User: The target is a hydrogenase maturation protease from Actinomycetota, possibly a single domain of it, and the binder is a nanobody.

Target sequence: MRVLVCGVGYRFLRDGALGPYMSDTLSARATERVEVEDLGYHPVGFTQNLQERPDYDRIVFVAAVDRGRAPGTIKAYRYDHCLPSSKEVQERVGDSVTGSISLDNLLIVSEAFKALPDDVWVVEVEPADETWGEGFSPIVEAKLPEITETIWNLTKP

Starting nanobody: AVQLQASGGGFVQPGGSLRLSCAASGFTVDDYNMNWFRQAPGKEREFVSEILPRSDVTYYADSVKGRFTISRDNSKNTVYLQMNSLRAEDTATYYCAKSEFYIGTGEETYYWGQGTQVTVSS

Folding the sequences together gives this model.
């Protein structure tokens, strides 16, 4: 089983850098079976990068995502592969060209281009602070071990 | 077919303990966010506890933190809620739920099992 761990985010938005941070730090634990990458945050560019790689049996995404949950909340779930209306898909592709980026856009655009395997997991962490700057908020910093364990457990068959 | 069978409810005195069980079939509990909710008469269902898929990461409502423990036994495809130091306000029907999140709509949805009654009374 070939697995890709993908960190998604913005390196200079404090907690928003969680995805890229996890890609950077977990890449040292990559194996023949489990690859760890940062393939970018632009949905079209991400999709192209992914299509240039071998087929994976599973992809695990990790990102800080503001869902209105308590800061530091970790969620893990399977992506449902459901597309919204054709108009909304076109809107999200347009947003990726103009630089408005979210994990949801990345997933939906990649799905619309049929670039994802059937088995996709998402690890989301609710940010406390996404202002410009480096370093995690104390709440998210304290969660890094649990986030790491959640990601790694999802790479197992 | 997906089924969730909650059991283990009953009468207990304040300060007592109960363990609820949620046996699942039709899916693997380790692959989903599994939840306990409760509903007192005339009130809305409220969150009690959650355990994340394939991990030991758990969440608790503030009202139960330190007294309740959620756990999972994958060999039995079963989720548990250990309830200690029970109080009268814990009296409710307790529900086990499987949750799913849909990116396209941004909605979390629940598949509910049948509830089990917990009554804490002196």
């Amino acid at each position: 089983m070939r697995v890709l761990v993908c960190g998604v985010g913005y390196r200079f938005l404090r907690d928003g850098a969680l995805g890229p941070y996890m890609s950077d730090t977990l890449s040292a634990r990559a194996t023949e079976r489990v690859e760890v990458e940062d393939l970018g945050y632009h949905p079209v560019g991400f999709t192209q990068n992914l299509q240039e790689r071998p087929d994976y049996d599973r992809i695990v995404f990790v990102a800080a995502v503001d869902r209105g949950r308590a800061p530091g909340t970790i969620k893990a779930y399977r992506y449902d592969h459901c597309l919204p209306s054709s108009k909304e898909v076109q809107e999200r592709v347009g947003d990726s060209v103009t630089g408005s980026i979210s994990l949801d856009n990345l997933l939906i655009v990649s799905e619309a281009f049929k670039a994802l395997p059937d088995d996709v997991w998402v690890v989301e962490v609710e940010p406390a602070d996404e202002t410009w700057g480096e370093g995690f908020s104390p709440i998210v910093e304290a969660k890094l071990p649990e986030i790491t364990e959640t990601i790694w457990n999802l790479t197992k068959p | 077919a997906v089924q969730l069978q909650a059991s283990g409810g009953g009468f207990v005195q304040p300060g007592g303990s109960l363990r609820l069980s949620c046996a699942a079939s039709g899916f693997t509990v380790d692959d989903y966010n599994m939840n306990w909710f409760r509903q007192a008469p005339g009130k809305e269902r409220e969150f009690v506890s959650e355990i994340l898929p394939r991990s030991d990461v758990t969440y608790y409502a503030d009202s139960v933190k330190g007294r309740f423990t959620i756990s999972r036994d994958n060999s039995k495809n079963t989720v548990y809620l250990q309830m200690n130091s029970l109080r009268a306000e814990d009296t409710a029907t307790y529900y086990c739920a499987k949750s799913e999140f849909y990116i396209g709509t941004g909605e979390e949805t629940y598949y509910w099992g049948q509830g089990t009654q917990v009554t804490v009374s002196s």

What is the site like?

Reply: It centres on target strands carrying Ile74, Lys75, Ala76, Tyr77 and Trp121, with neighbouring helices and loops. All structures and binding effects here are computed, and none is measured. Numbering is sequential along each chain, without an antibody scheme. Each mutant is compared with the reference, the best design so far.

User: Classify the predicted effect on binding of the nanobody substitutions Leu52 to Asn and Pro53 to Gly.

Reply: Greatly decreased, so the starting design remains the reference. In CDR2, Leu52 rests against target Ile74 and Lys75, and Pro53 against target Ala76 and Trp121. The mutant has no reliable pose; it plausibly loses both nonpolar contact and loop rigidity.

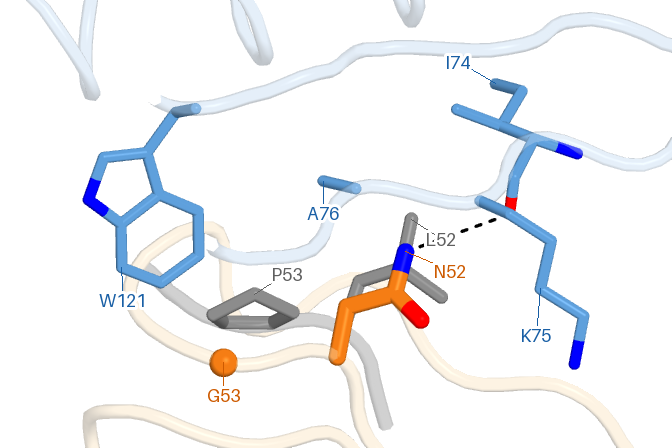
Leu52 to Asn and Pro53 to Gly, with old side chains gray, new ones orange, and target Ile74, Lys75, Ala76 and Trp121 blue. Here and below, any dashes link polar atoms that lie close in one sampled model; some don't hold up in repeat predictions, and the text doesn't count them.

User: Is the mutant with Arg54 to Phe and Phe101 to Trp predicted to be a poorer binder than the reference?

Reply: Yes, much poorer, and it is dropped. Arg54, despite lying near target Arg58, hydrogen-bonds to the backbone of target Lys156, which a Phe side chain cannot do. Trp may also crowd the spot where CDR3's Phe101 meets target Arg67 and Tyr77. The mutant's placement is too uncertain to check either idea.

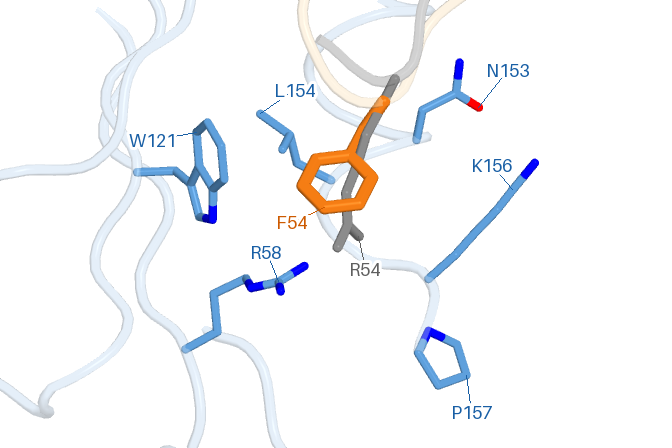
Arg54 to Phe, with target Arg58, Asn153, Leu154 and Lys156.

User: Is modelled binding lower or higher after Val57 to Lys and Ile103 to Leu?

Reply: Lower, so neither is kept. Lys57 adds a salt bridge to target Glu146, which Val57 simply touches, but Leu103 loses the contact Ile103 makes with target Tyr77. Elsewhere, contacts with target Thr73, Asp80 and Asn153 disappear. These losses may outweigh the new charge pair.

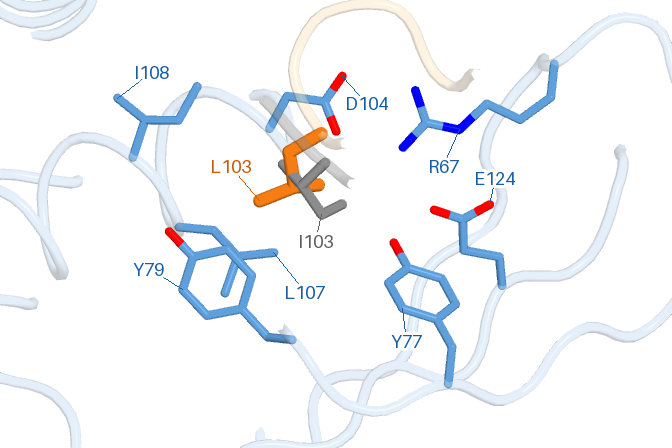
Ile103 to Leu, with target Tyr77, Tyr79, Leu107 and Ile108.

User: Will the target be bound less tightly after Asp31 to Arg and Ser55 to Arg?

Reply: Yes, far less tightly by prediction, and the reference stands. Asp31 in CDR1 lies against target Trp121, while Ser55 grazes target Thr150 and Asn153. No dependable complex emerges for the mutant. Two long cations may be unwelcome at a site that includes target Arg58.

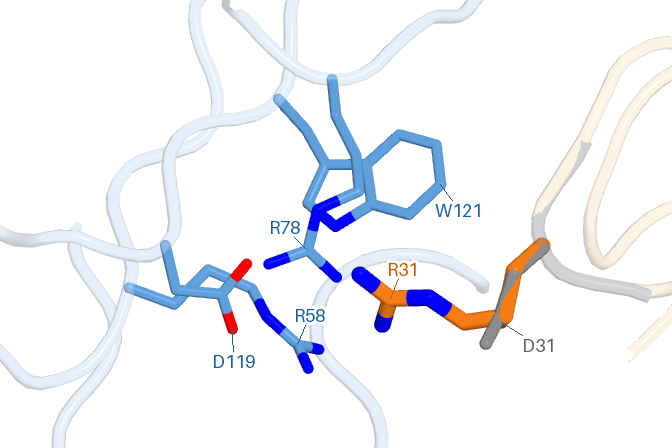
Asp31 to Arg laid onto the reference pose, with target Arg58, Arg78, Asp119 and Trp121.

User: Tell me whether the mutant with Val57 to Ile and Phe101 to Ile gains or loses affinity.

Reply: It gains predicted affinity and becomes the reference. Ile57 keeps the contact with target Glu146 and, one carbon larger, also reaches target Ile74. Ile101 stays on target Tyr77 while exchanging target Arg67 for Lys75. Better packing along the strand is a reasonable explanation, though either substitution could be responsible.

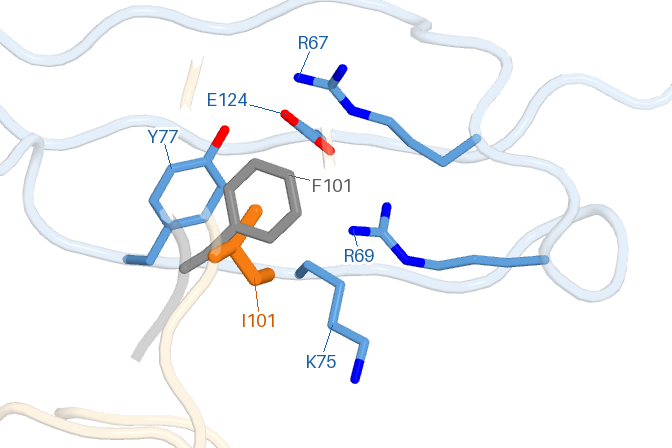
Phe101 to Ile, with target Arg67, Lys75 and Tyr77.

User: With Leu52 to Met and Ile101 to Pro, is the nanobody expected to keep, gain or lose binding?

Reply: Likely to lose it heavily, so both are discarded. In the reference, Leu52 touches target Ile74, and Ile101 touches target Lys75 and Tyr77. The mutant cannot be placed with confidence. Flexible Met may fit less snugly, and Pro may distort CDR3.

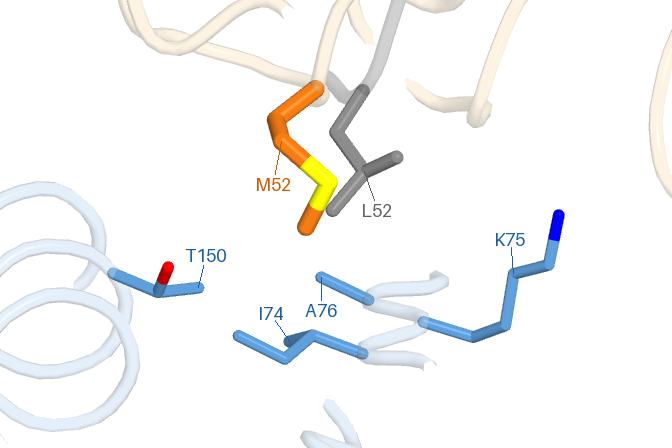
Leu52 to Met, with target Ile74, Lys75, Ala76 and Thr150.

User: How would you classify the predicted effect on binding of Asn33 to Tyr and Leu52 to Ile?

Reply: Sharply decreased, leaving the reference unchanged. Asn33 in CDR1 hydrogen-bonds to the backbone of target Ala76, and Leu52 meets target Ile74. Bulky Tyr, or Ile branching close to the backbone, might disturb the fit against this strand, but there is no trustworthy pose to show it.

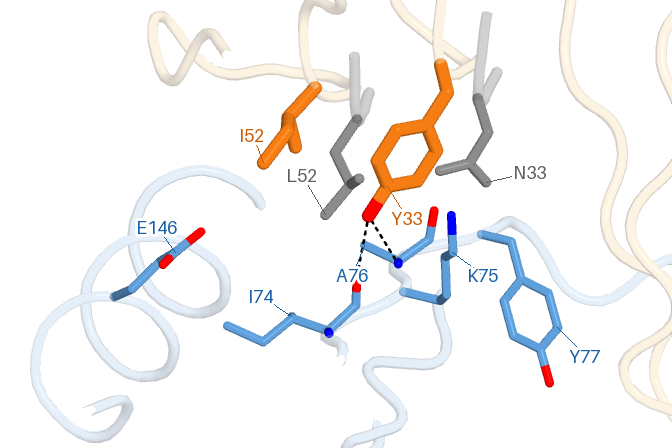
Asn33 to Tyr and Leu52 to Ile, with target Ile74, Lys75 and Ala76.

User: Do Ser55 to Gly and Gly106 to His make a poorer binder?

Reply: Yes, a poorer one in the prediction, and neither carries forward. Position 55 only brushes target Asn153 before and after. Gly106 skims target Arg67 and Arg69, whereas His106 presses on target Asp104 and hydrogen-bonds to it. That added contact does not explain the decline.

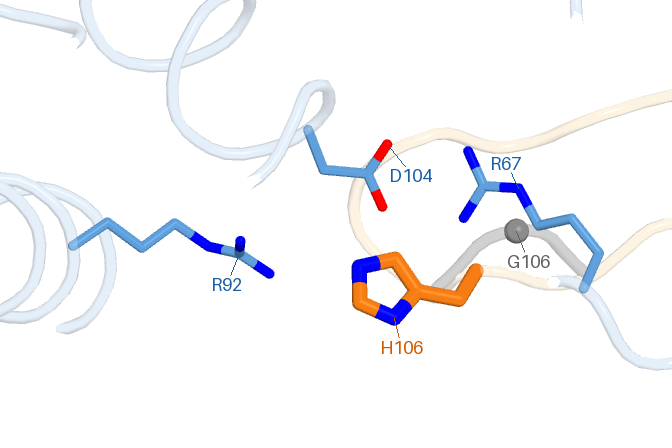
Gly106 to His, with target Arg67, Arg92 and Asp104.

User: Is computed binding lower or higher after Pro53 to Leu and Glu108 to Arg?

Reply: Much lower, so the reference holds. Pro53 fits against target Ala76 and Trp121, and Glu108 in CDR3 forms a salt bridge with target Lys75. The mutant's pose is unresolved, but Arg would presumably repel that lysine, and Leu removes the ring that constrains CDR2.

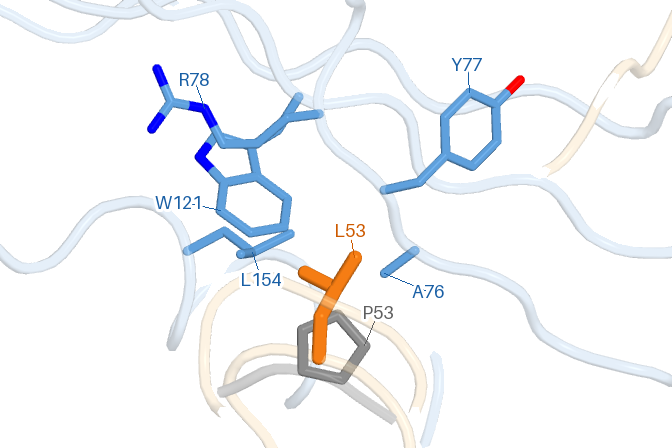
Pro53 to Leu laid onto the reference pose, with target Ala76, Trp121 and Leu154.

User: Will the target be held less tightly after Glu50 to Asp and Ile103 to Val?

Reply: Yes, less tightly as modelled, and the mutant is set aside. Asp50 in CDR2 retains the salt bridge to target Lys75, though its shorter reach may worsen the geometry. Val103 loses target Tyr77 but keeps target Tyr79, Asp104, Leu107 and Ile108. This pair alone cannot show which shortening matters.

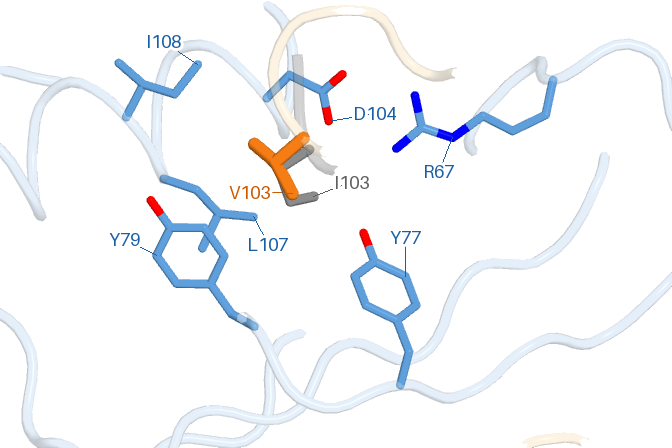
Ile103 to Val, with target Tyr77, Tyr79, Leu107 and Ile108.

User: Tell me whether affinity is gained or lost with Ser55 to Val and Ile103 to Val.

Reply: Predicted affinity is gained, making this the reference. Where Ser55 hardly reaches target Asn153, Val55 nestles against both it and target Thr150. Val103 again gives up target Tyr77, and binder Glu100 now lies near the like-charged target Asp80. Since the previous mutant shares Val103, the contrast suggests that Val55 helps, Asp50 hurts, or both.

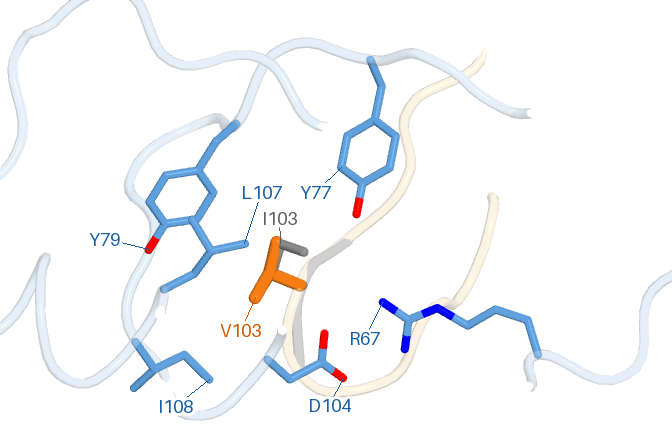
Ile103 to Val, with target Tyr77, Tyr79, Asp104 and Leu107.

User: Should I expect binding to be kept, gained or lost with Ile101 to Pro and Glu108 to Asp?

Reply: A large loss is expected, so neither is retained. Pro101 still touches target Tyr77 but leaves target Lys75, and the shorter Asp108 pairs with target Arg69 instead of that lysine. Both positions thus let go of target Lys75, and a salt bridge elsewhere apparently does not compensate.

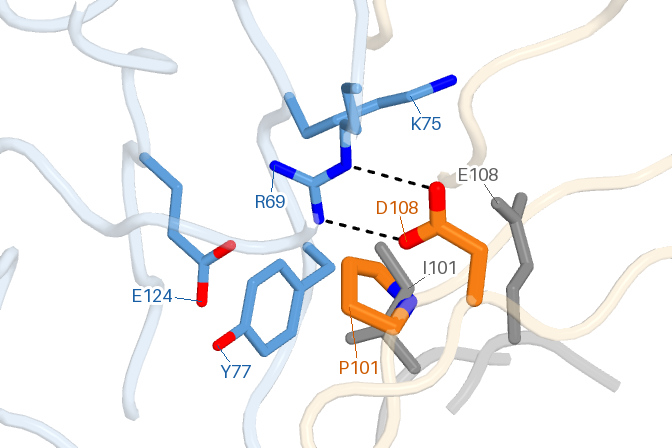
Ile101 to Pro and Glu108 to Asp, with target Arg69, Lys75 and Tyr77.

User: Classify the computed effect on binding of Tyr102 to Met and Glu108 to Arg.

Reply: Strongly decreased, and the reference stays. Tyr102 leans on target Asp80 and Glu108 pairs with target Lys75, whereas the mutant finds no convincing arrangement. Every mutant replacing Glu108 so far fares badly, which points to that salt bridge, although each carries a second substitution.

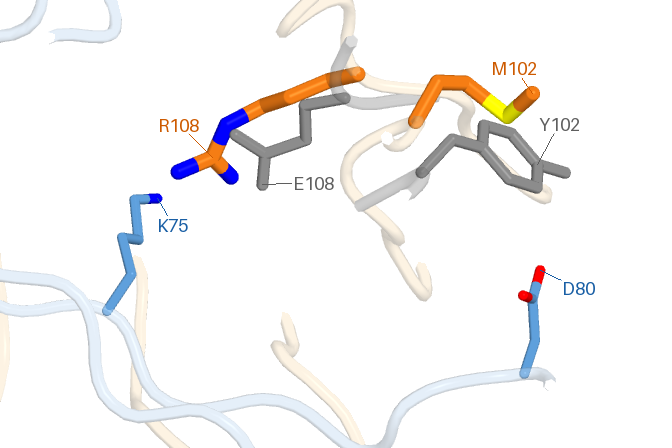
Glu108 to Arg and Tyr102 to Met laid onto the reference pose, with target Lys75 and Asp80.

User: Is the mutant with Asn33 to Ile and Ile101 to Phe a poorer binder than the reference?

Reply: No, it is predicted to be better, and it becomes the reference. Ile33 trades the hydrogen bond to target Ala76 for packing against target Lys75, while Phe101 touches target Lys75 and Tyr77 just as Ile does. Binder Val55 and Ile57 gain target Glu149, although Val55 leaves target Thr150 and binder Tyr59 loses its hydrogen bond to target Ile74. Binder Glu100 is also no longer near target Asp80. Covering the lysine's hydrocarbon stem may help, but neither substitution is isolated.

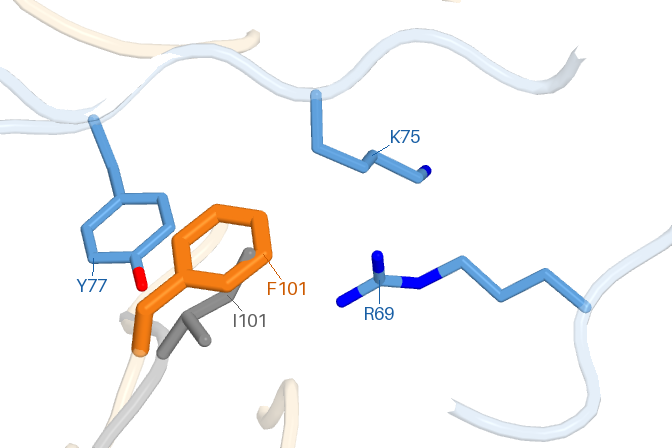
Ile101 to Phe, with target Arg69, Lys75 and Tyr77.

User: Is predicted binding lower or higher after Glu100 to Lys and Val103 to Ser?

Reply: Far lower, so both are dropped. Glu100 has no consistent target partner, while Val103 sits among target Tyr79, Asp104, Leu107 and Ile108. Small, polar Ser probably suits this largely hydrophobic patch poorly. With no reliable pose, the charge reversal also remains a possible cause.

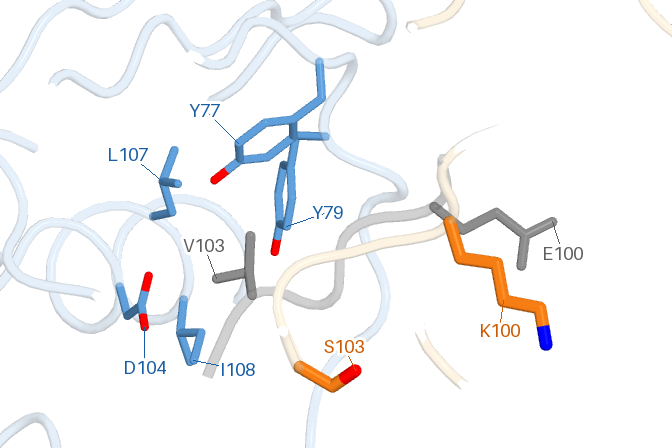
Val103 to Ser and Glu100 to Lys laid onto the reference pose, with target Tyr79, Asp104, Leu107 and Ile108.

User: Will the target be bound less tightly after Phe101 to Met and Gly106 to Ala?

Reply: Yes, much less tightly as computed, and the reference is unchanged. Phe101 covers target Lys75 and Tyr77, and Gly106 only skims target Arg67, Arg69 and Asp104. The mutant's placement is uncertain. Met may pack less firmly, or CDR3 may need a backbone shape that favors Gly.

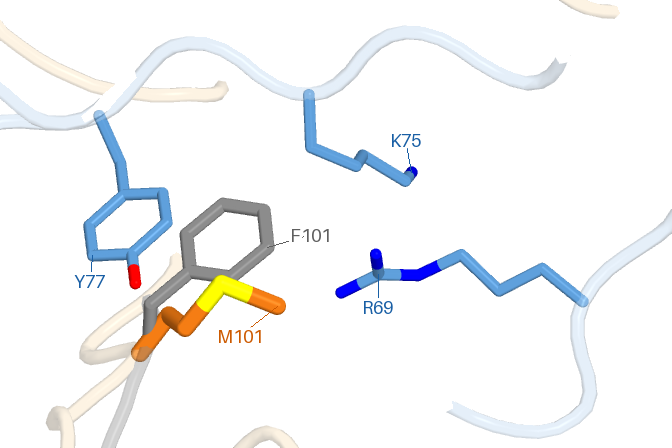
Phe101 to Met, with target Arg69, Lys75 and Tyr77.

User: Which design is best overall?

Reply: The one carrying Asn33 to Ile, Ser55 to Val, Val57 to Ile and Ile103 to Val, with position 101 back at Phe. It is predicted to bind far better than the start, with a confidently modelled interface.

Final nanobody: AVQLQASGGGFVQPGGSLRLSCAASGFTVDDYIMNWFRQAPGKEREFVSEILPRVDITYYADSVKGRFTISRDNSKNTVYLQMNSLRAEDTATYYCAKSEFYVGTGEETYYWGQGTQVTVSS

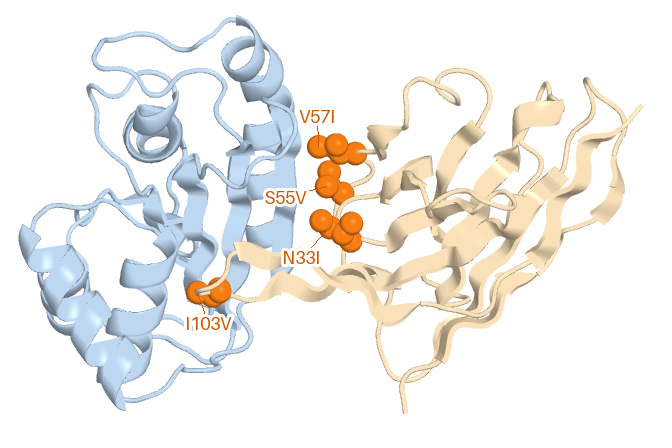
The whole final complex, with the target pale blue, the binder pale orange and side chains that differ from the start as orange spheres.

User: What does this target want from a binder?

Reply: The predictions favor surrounding target Lys75, with binder Glu50 and Glu108 pairing with its charge and Ile33 and Phe101 packing against it. In CDR2 they favor Leu52 on target Ile74, Pro53 on target Ala76 and Trp121, and Arg54 reaching the backbone of target Lys156. Branched nonpolar side chains at binder positions 55 and 57 suit the target helix bearing Glu146, Glu149 and Asn153. In CDR3, Val103 suits the patch around target Leu107, and Gly104 makes backbone hydrogen bonds to target Arg92 and Asp104.

They disfavor added positive charge, shortening binder Glu50 or Glu108, Pro at 101, Ser at 103, and replacing binder Leu52, Pro53 or Gly106. Because the substitutions all come in pairs, each single-position preference is an inference.